# Shaping an antibody against an H-NS domain protein

The target is an Acidithiobacillus protein containing the C-terminal domain of the histone-like protein H-NS. Its site combines a loop, a helical stretch and a short strand. The binder is an antibody Fv.

Target: MSILQELEAAKKAKEAADKRVEELLKQAKEEGLAEIRRIVEDLGLTAKDLLKLVPSEPQKMHRVRKSPAFWYQHPTDPNLVWKGAGPKPAWFKALSEEAQQACKIAAG

Starting design: VH: EVQLQQSGGELAKPGASVKMSCKSSGYGFSKSYFHWAKQAAGAGLEWIGYIYPESGNAAYNAAFKGKATLAADKSSSTAYMAAAALTSEDSAVYYCARVGGSRIEYWGQGTTLTVSS VL: DVLMTQAPLTLPVSLGDQASISCRSSQAFASEEQKRLLEWYLQKPGQSPALLIYKVSNRASGVPDRFSGSGSGTDFTLKISRVEAEDLGVYYCFQSFAFPLTFGGGTKLEIK

Predicted starting complex, target first:
Amino acid sequence: MSILQELEAAKKAKEAADKRVEELLKQAKEEGLAEIRRIVEDLGLTAKDLLKLVPSEPQKMHRVRKSPAFWYQHPTDPNLVWKGAGPKPAWFKALSEEAQQACKIAAG
Amino acid sequence: EVQLQQSGGELAKPGASVKMSCKSSGYGFSKSYFHWAKQAAGAGLEWIGYIYPESGNAAYNAAFKGKATLAADKSSSTAYMAAAALTSEDSAVYYCARVGGSRIEYWGQGTTLTVSS
Amino acid sequence: DVLMTQAPLTLPVSLGDQASISCRSSQAFASEEQKRLLEWYLQKPGQSPALLIYKVSNRASGVPDRFSGSGSGTDFTLKISRVEAEDLGVYYCFQSFAFPLTFGGGTKLEIK
């Protein structure tokens, strides 16, 4: 088995592990929310009480990012990327609508 | 190092369809763009389209819409081009090419298609 | 479509000569990133195309420094300072400024 074949296999394994981690994080969040709900019910907490616990700024609470989940990458130069927000670059506007859709990639 | 191995030459009758393959060695097949080009005998290169294998999304030169269909199989690291409703004008060498770095860097050896008249 | 016009169509040279090949686009592009999306390929007899120059002036790996690319706006040039026998074949410019992506018509470099 060539070193390149081994690298390809390792990349596929990493992708599978990343997906599994994402699934587990979703499950852990659901379990955490269920526990918080029990505490809220047991203690009679109001929405006003809960707002005191929520930070006024974003923090590591698995908040959904506002940035687009997809980016756009030029089909011959992958270093040209538009992250889907702000003004469209000239290279992107020069592509047909079909080509624009075809250069869509996962944010990353 | 990346190498592109294209399928063998094809002889087809008018009206038939063919599907040719482009197997890529090396790392990163799913996240590399693949381009296809046509070169008729004695002629220059004509760009057909590209595909991004991870998404399966493709874009085509209008001259080849309805003629060519691009596909990719991530499990075999193989890009495909199918051509339908063949005529003698489709007789050509067809190349696949793969982006590396910031340019189209790797080319297959070509697949010769001959459509009998 | 962006038309890429090459000149000359056939360029006969003697070994050791300087050769110059022109490629002109039918449209001008203002963006610095966009207008540099130009490549040059050499197709030697009986072979697949091979990348020589990308982004107007960068030599691909293994390409000798006797090859140089330049240009801006609509006008691009490939130069070979001293032609060698291994340089024979057909040269194509290729644009990815705009869709569809297009090749030039080709320039055949041949020995006189």

No assay stands behind what follows: structures and outcomes alike are computed predictions.

Numbering runs sequentially along each chain. Binder residues are marked VH or VL, and unmarked residues belong to the target. Each trial is compared with the parent sequence, the best design so far.

## Around the H74–L80 loop

Trial 1. VH Y50 lies against P75 and A102 and hydrogen-bonds to A99, while VH A58 grazes E98 and A102. VL L37 touches H74 and L80, and VL S96 hydrogen-bonds to H74 and T76. What follows from VH Y50→I, VH A58→M, VL L37→V and VL S96→F?

Prediction: The variant underperforms badly in silico. No reliable complex emerges, so crowding by the bulky ring at VL 96 is only one possible cause.

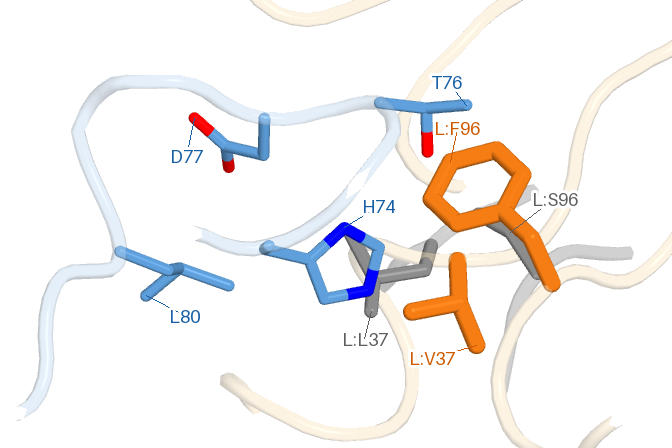
VL S96→F and VL L37→V near H74, T76, D77 and L80, with old side chains gray, new ones orange and target residues blue. Throughout, dashed lines are the polar contacts of just the one model drawn; only those that persist from model to model count as bonds in the text.

Trial 2. VH N57 hydrogen-bonds to the Q101 backbone and touches A102. How does VH N57→F fare with VH Y50→W and VL S96→N?

Prediction: It underperforms in silico. VH W50 reaches C103 and VH F57 reaches K104, but the bonds to A99 and Q101 disappear, as does one from VH Y33 to C103. The larger rings may displace their neighbors.

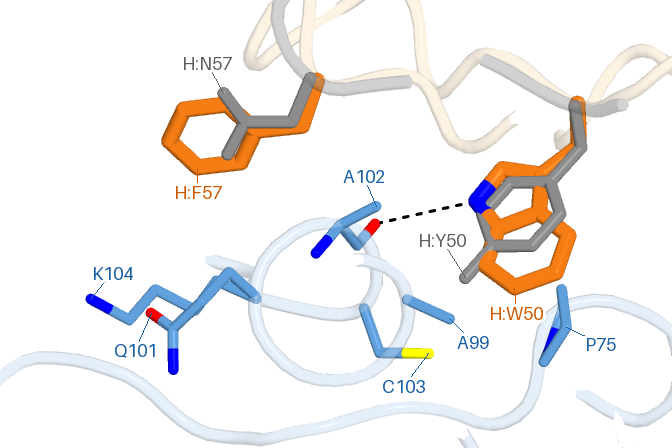
VH Y50→W and VH N57→F near P75, A99, Q101, A102 and K104.

Trial 3. In CDR-H3, VH S102 rests on D77 and VH R103 makes a backbone bond with T76. VL A30 has no steady contact. What do VH S102→D, VH R103→T and VL A30→D do?

Prediction: This design outperforms in silico and becomes the parent sequence. The new CDR-H3 residues only brush the loop, and VL D30 stays clear of the target. Elsewhere, VH Y60 gains a backbone bond to E98 and VH Y50 packs against A99, so the benefit may be indirect.

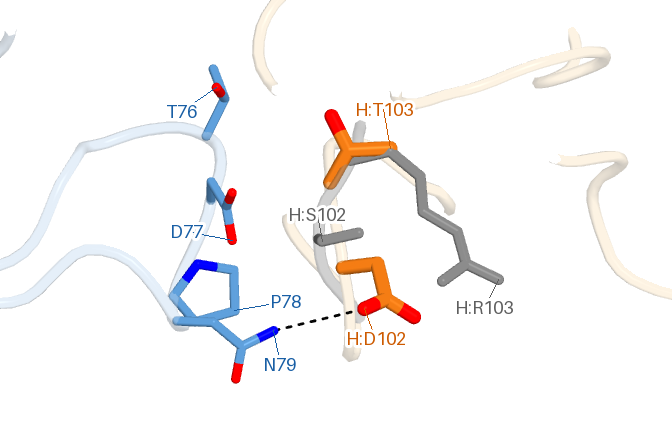
VH S102→D and VH R103→T beside T76, D77, P78 and N79.

Trial 4. VH D102 skims T76 through N79, while VL R36 forms a salt bridge with D77 and touches L80. What about VH D102→E with VL R36→Y?

Prediction: The two designs are about level in silico, and the parent stays. VH E102 bonds to N79 but brings its negative charge near D77. VL Y36 loses contact, while VL K55 pairs with D77 instead, perhaps compensating.

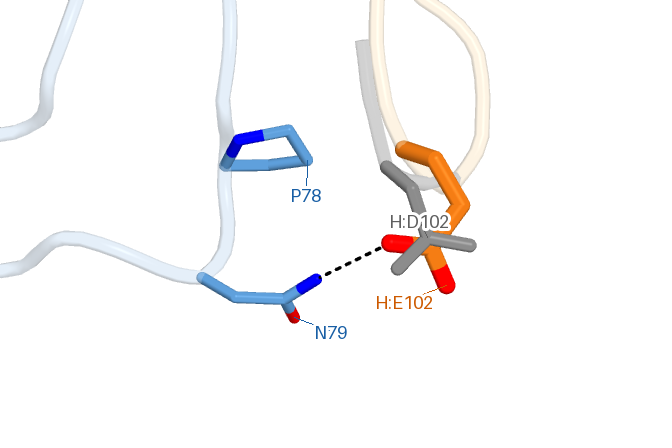
VH D102→E near P78 and N79.

## The helical stretch and the loop beside it

Trial 5. In CDR-L3, VL F97 covers A90, W91 and A94. VL F99 covers L95, S96 and A99 and makes a backbone bond with A94. How do VL F97→L and VL F99→E fare alongside VH D102→S and VH T103→P, both at the loop's edge?

Prediction: The design underperforms by a wide margin in silico. VL L97 merely grazes A94, VL E99 keeps only A99, and the CDR-H3 contacts remain faint. A carboxylate is probably a poor substitute for a ring on this largely nonpolar patch.

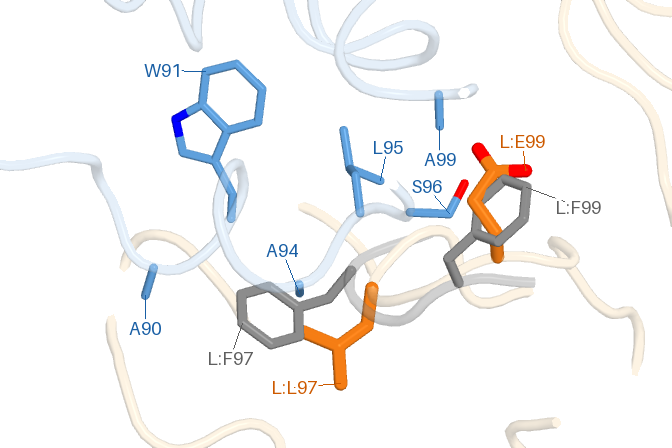
VL F99→E and VL F97→L near A90, W91, A94, L95 and A99.

Trial 6. VH G100 just reaches P78, while VL R36 and VL L37 meet D77, H74 and L80 between them. What comes of VH G100→S, VL R36→K and VL L37→T?

Prediction: In silico, it underperforms severely, with no dependable binding pose. Polar threonine may serve the H74–L80 surface less well than leucine, but the swaps cannot be separated.

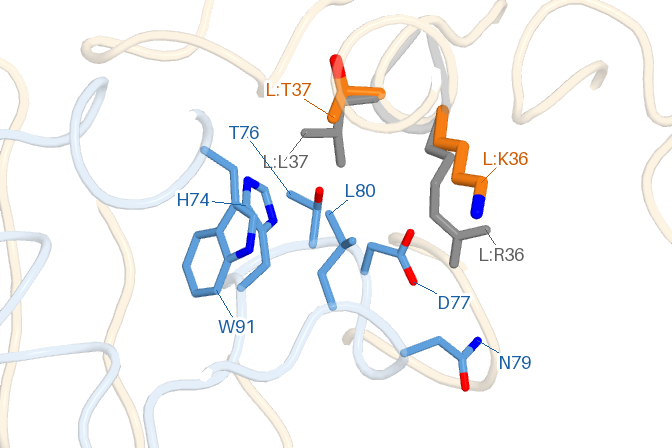
VL L37→T and VL R36→K, overlaid on the parent's pose, near H74, D77 and L80.

Trial 7. VH A58 lightly touches E98 and A102, and VL A98 lightly touches A94. What happens with VH A58→L and VL A98→I?

Prediction: The pair underperforms in silico. Neither larger side chain adds packing, and the hydrogen bonds of VH Y33 and VH Y50 change partners. The added bulk may disturb the fit.

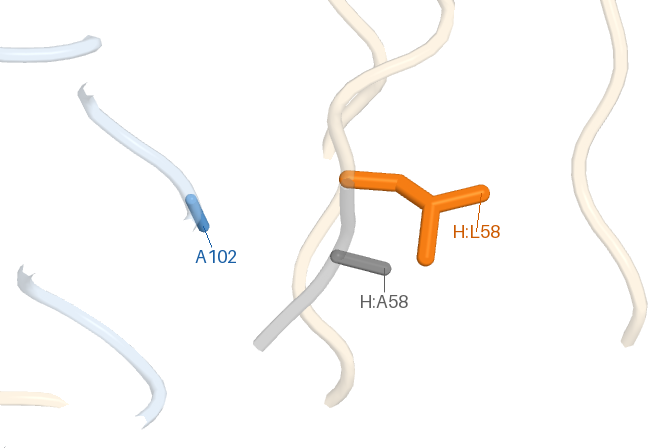
VH A58→L near A102.

Trial 8. VL R36 and VL L37 face the loop, and VL F97 faces the A90–A94 helix. How does the combination VL R36→Y, VL L37→P and VL F97→I compare?

Prediction: It underperforms the parent in silico. VL Y36 makes no lasting contact, VL P37 keeps H74 but loses L80, and VL I97 only skims W91 and A94. Because the tyrosine was tolerated in trial 4, the other two swaps are likelier causes.

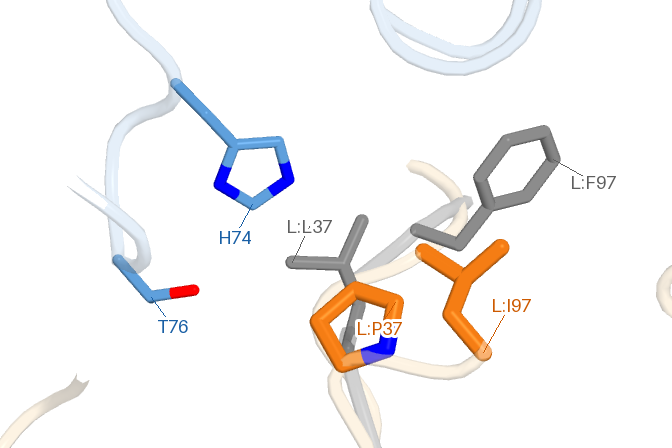
VL L37→P and VL F97→I near H74 and T76, with the parent overlaid on the new pose.

Trial 9. VH A58 borders E98, VL R36 pairs with D77, and VL L37 spans H74 and L80. What results from VH A58→E, VL R36→K and VL L37→F?

Prediction: This variant underperforms heavily in silico. VL F37 adds L95, but the other two new residues hold no contact, and backbone bonds to E98 and A94 vanish. The ring may wedge the surfaces apart, or VH E58 may repel E98.

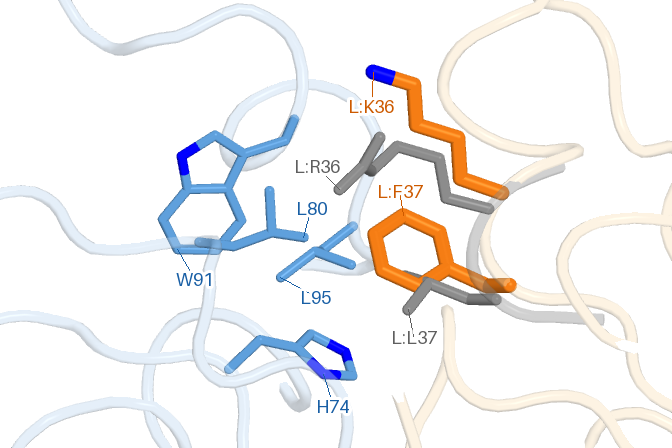
VL L37→F and VL R36→K near H74, L80, W91 and L95, with the parent overlaid.

## P75, T76 and their surroundings

Trial 10. VH Y50 spans P75, A99 and A102. VH I104 packs against T76, VH T103 brushes T76 and P78, and VL F97 lies on the helix. What do VH Y50→L, VH T103→D, VH I104→N and VL F97→L bring?

Prediction: Together they underperform in silico. The binder shifts, VH L50 retains only P75, both CDR-H3 residues lose contact, and VL L97 grazes A94 and L95. Reduced nonpolar coverage is a plausible reason.

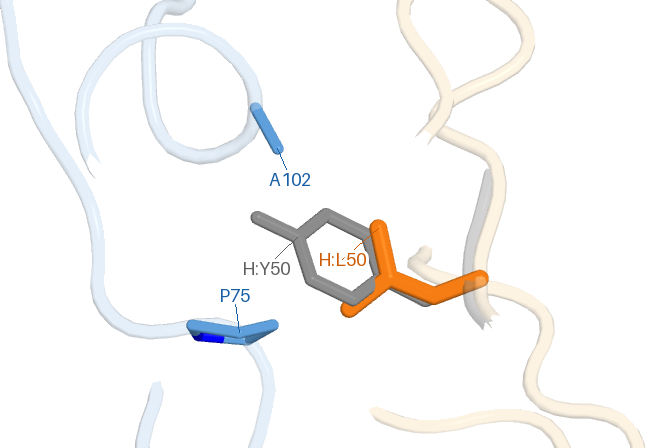
VH Y50→L near P75 and A102, with the parent overlaid.

Trial 11. VH S55 has no steady contact, and VL L101 only brushes T76. How do VH S55→N and VL L101→F fare with the reversions VH D102→S and VH T103→R at the loop's edge?

Prediction: The design roughly matches the parent in silico and is not kept. VH N55 bonds to the K104 backbone, VL F101 fits against H74, P75, T76 and L95, and the reverted residues regain their original contacts. Gains and losses may cancel.

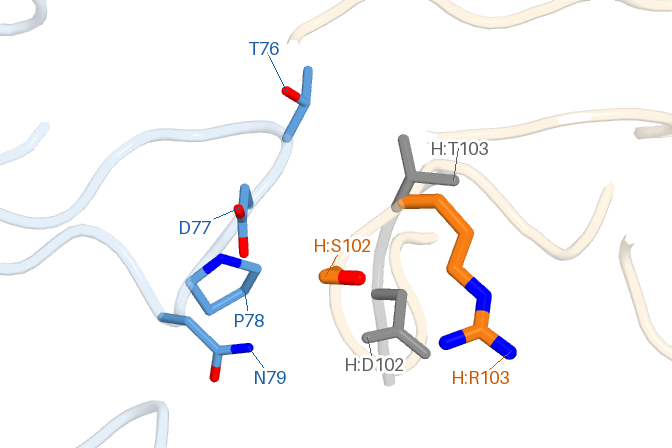
VH D102→S and VH T103→R beside T76 through N79, with the parent overlaid.

Trial 12. VL L37 sits on H74 and L80, and VL F94 lightly meets T76. What is the effect of VL L37→F with VL F94→L?

Prediction: The variant underperforms in silico. VL F37 additionally reaches W91, while VL L94 loses T76. As in trial 9, a ring at VL 37 touches more without the design improving, suggesting that leucine's shape fits better.

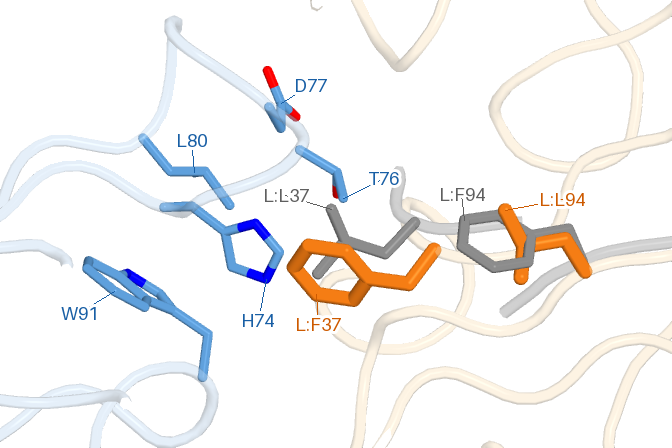
VL L37→F and VL F94→L near H74, T76, L80 and W91.

Trial 13. VH V99 packs against T76 and P78, and VL S96 bonds to H74 and T76. How do VH V99→I and VL S96→Q compare?

Prediction: They underperform in silico. Both keep their contacts, but VH G101 loses a backbone bond to N79 and VL R36 yields D77 to VL K55. Longer side chains may crowd the space around T76.

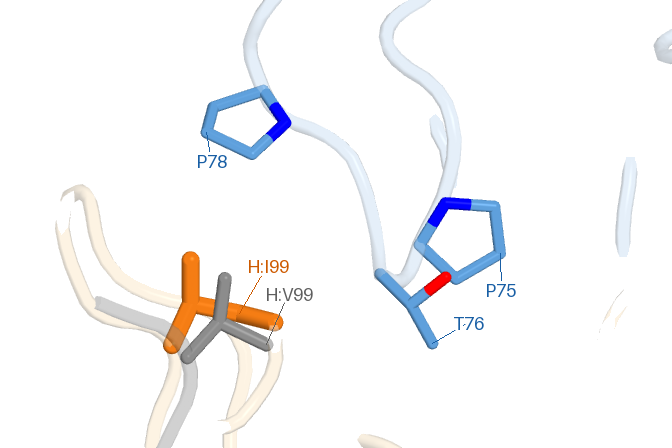
VH V99→I near P75, T76 and P78, with the parent overlaid.

Trial 14. VH S30 makes no lasting contact, while VH D102 and VH T103 skim the loop. What happens with VH S30→A, VH D102→S and VH T103→R?

Prediction: In silico, this design underperforms. VH A30 stays clear of the target. The reversions restore contacts with D77 and T76, but trial 3's gains at E98 and A99 disappear. That points to the CDR-H3 pair as the useful part of trial 3, without fully isolating it.

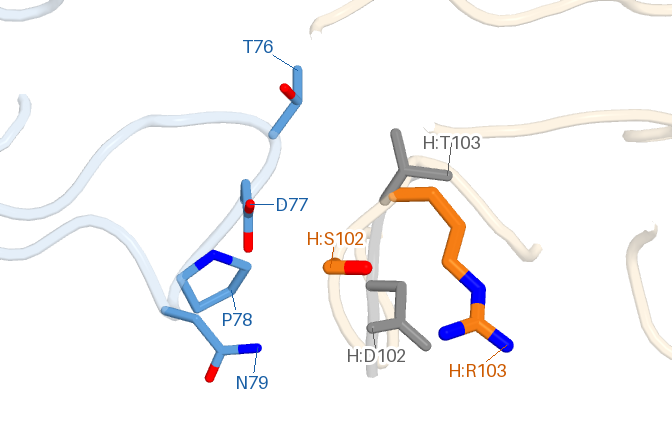
VH D102→S and VH T103→R near T76, D77, P78 and N79, with the parent overlaid.

Trial 15. VL S96 bonds to H74 through its backbone and also bonds to T76, which VL L101 brushes. What follows from VL S96→G with VL L101→F?

Prediction: The pair outperforms in silico and is carried forward. VL G96 gives up T76 but keeps the H74 bond, which needs no side chain. VL F101 packs against H74, P75, T76 and L95. Glycine may make room for the ring, though neither swap is tested alone.

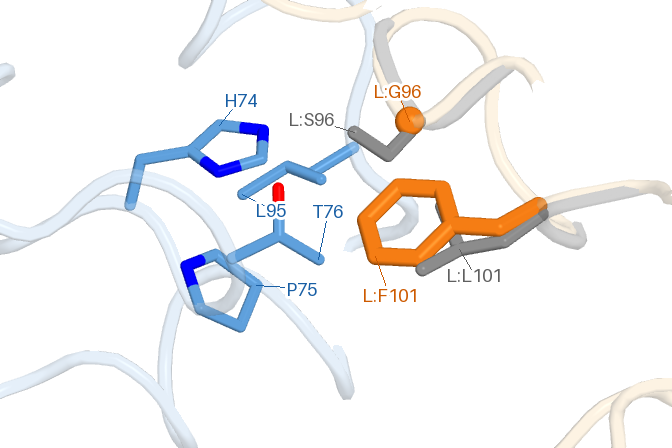
VL L101→F and VL S96→G near H74, P75, T76 and L95, with the parent overlaid.

## From A94 to the strand

Trial 16. VH Y52 rests on I105, VL R36 pairs with D77, VL A98 grazes A94, and VL F99 bonds to A94 and covers L95, S96 and A99. How do VH Y52→N, VL R36→D, VL A98→V and VL F99→L fare?

Prediction: The set underperforms in silico. VH N52 trades I105 for backbone bonds to A102 and K104. VL D36 sits near the like-charged D77, VL V98 loses contact, and VL L99 loses A94 and A99. Repulsion and thinner packing probably both contribute.

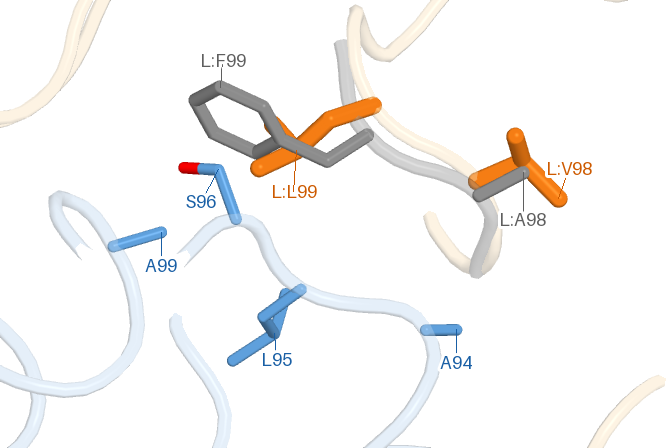
VL F99→L and VL A98→V near A94, L95, S96 and A99.

Trial 17. VH Y33 packs against Q73, P75 and C103 and bonds to the Q73 and C103 backbones. VH Y50 bonds to A99, VL A98 grazes A94, and VH Y27 has no steady contact. What do VH Y27→R, VH Y33→F, VH Y50→F and VL A98→S do?

Prediction: This design outperforms in silico and becomes the parent. Both phenylalanines keep their packing, with VH F33 adding I105, so the rings seem to matter more than the hydroxyls. VL S98 gains a bond to the A94 backbone, and VH R27 stays out of contact. VL R36 loses its salt bridge, which appears dispensable.

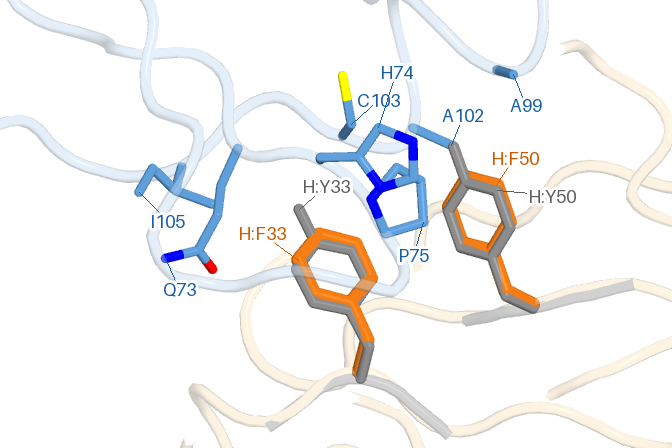
VH Y33→F and VH Y50→F near Q73, P75, A99, A102, C103 and I105.

Trial 18. VH F33 and VH F50 both lie on P75, VH I104 touches T76, and VL S98 bonds to A94. What comes of VH F33→P, VH F50→N, VH I104→F and VL S98→T?

Prediction: The variant underperforms sharply in silico and is dropped. VH P33 keeps only P75, which VH N50 scarcely reaches. VH F104 still meets T76, but VL T98 loses the A94 bond. Removing both rings likely strips away much of the central packing.

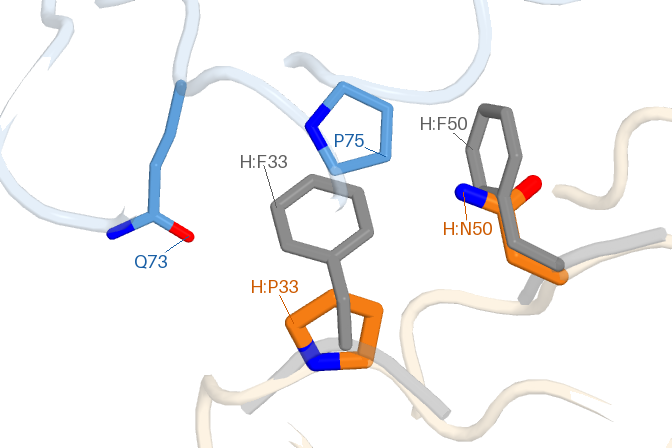
VH F33→P and VH F50→N near Q73 and P75, with the parent overlaid.

## What the target wants

The best design comes from trial 17 and includes the swaps of trials 3 and 15. It far outperforms the starting design in silico, with a confidently predicted interface.

Final design: VH: EVQLQQSGGELAKPGASVKMSCKSSGRGFSKSFFHWAKQAAGAGLEWIGFIYPESGNAAYNAAFKGKATLAADKSSSTAYMAAAALTSEDSAVYYCARVGGDTIEYWGQGTTLTVSS VL: DVLMTQAPLTLPVSLGDQASISCRSSQAFDSEEQKRLLEWYLQKPGQSPALLIYKVSNRASGVPDRFSGSGSGTDFTLKISRVEAEDLGVYYCFQGFSFPFTFGGGTKLEIK

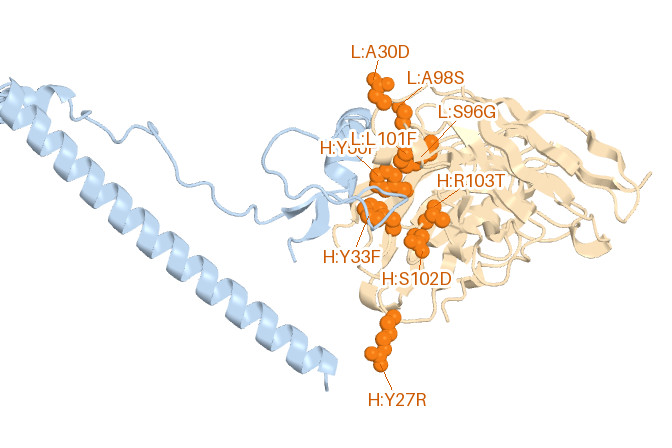
The final complex, with the target pale blue, the binder pale orange and side chains that differ from the start as orange spheres.

Because the swaps come in groups, these preferences are inferences. The predictions favor phenylalanine rings around P75 at VH 33, VH 50 and VL 101, with another at VL 99 against L95, S96 and A99. They favor keeping VL F97 near the helix, VH Y52 on I105, VL L37 against H74 and L80, and VH V99 and VH I104 against T76.

Small residues suit the positions in between: glycine at VL 96, serine at VL 98 and alanine at VH 58. At the loop's edge, the predictions lean toward VH D102 and VH T103. Polar contacts retained in the best design include VH H35 with the P75 backbone, VH K65 with E98 and VL K55 with D77.

The predictions disfavor enlarging the small positions, replacing the central rings with aliphatic or polar side chains, and putting tryptophan at VH 50 or a ring at VL 37. Acids at VL 36, VL 99 and VH 58 also appear only in designs that underperform.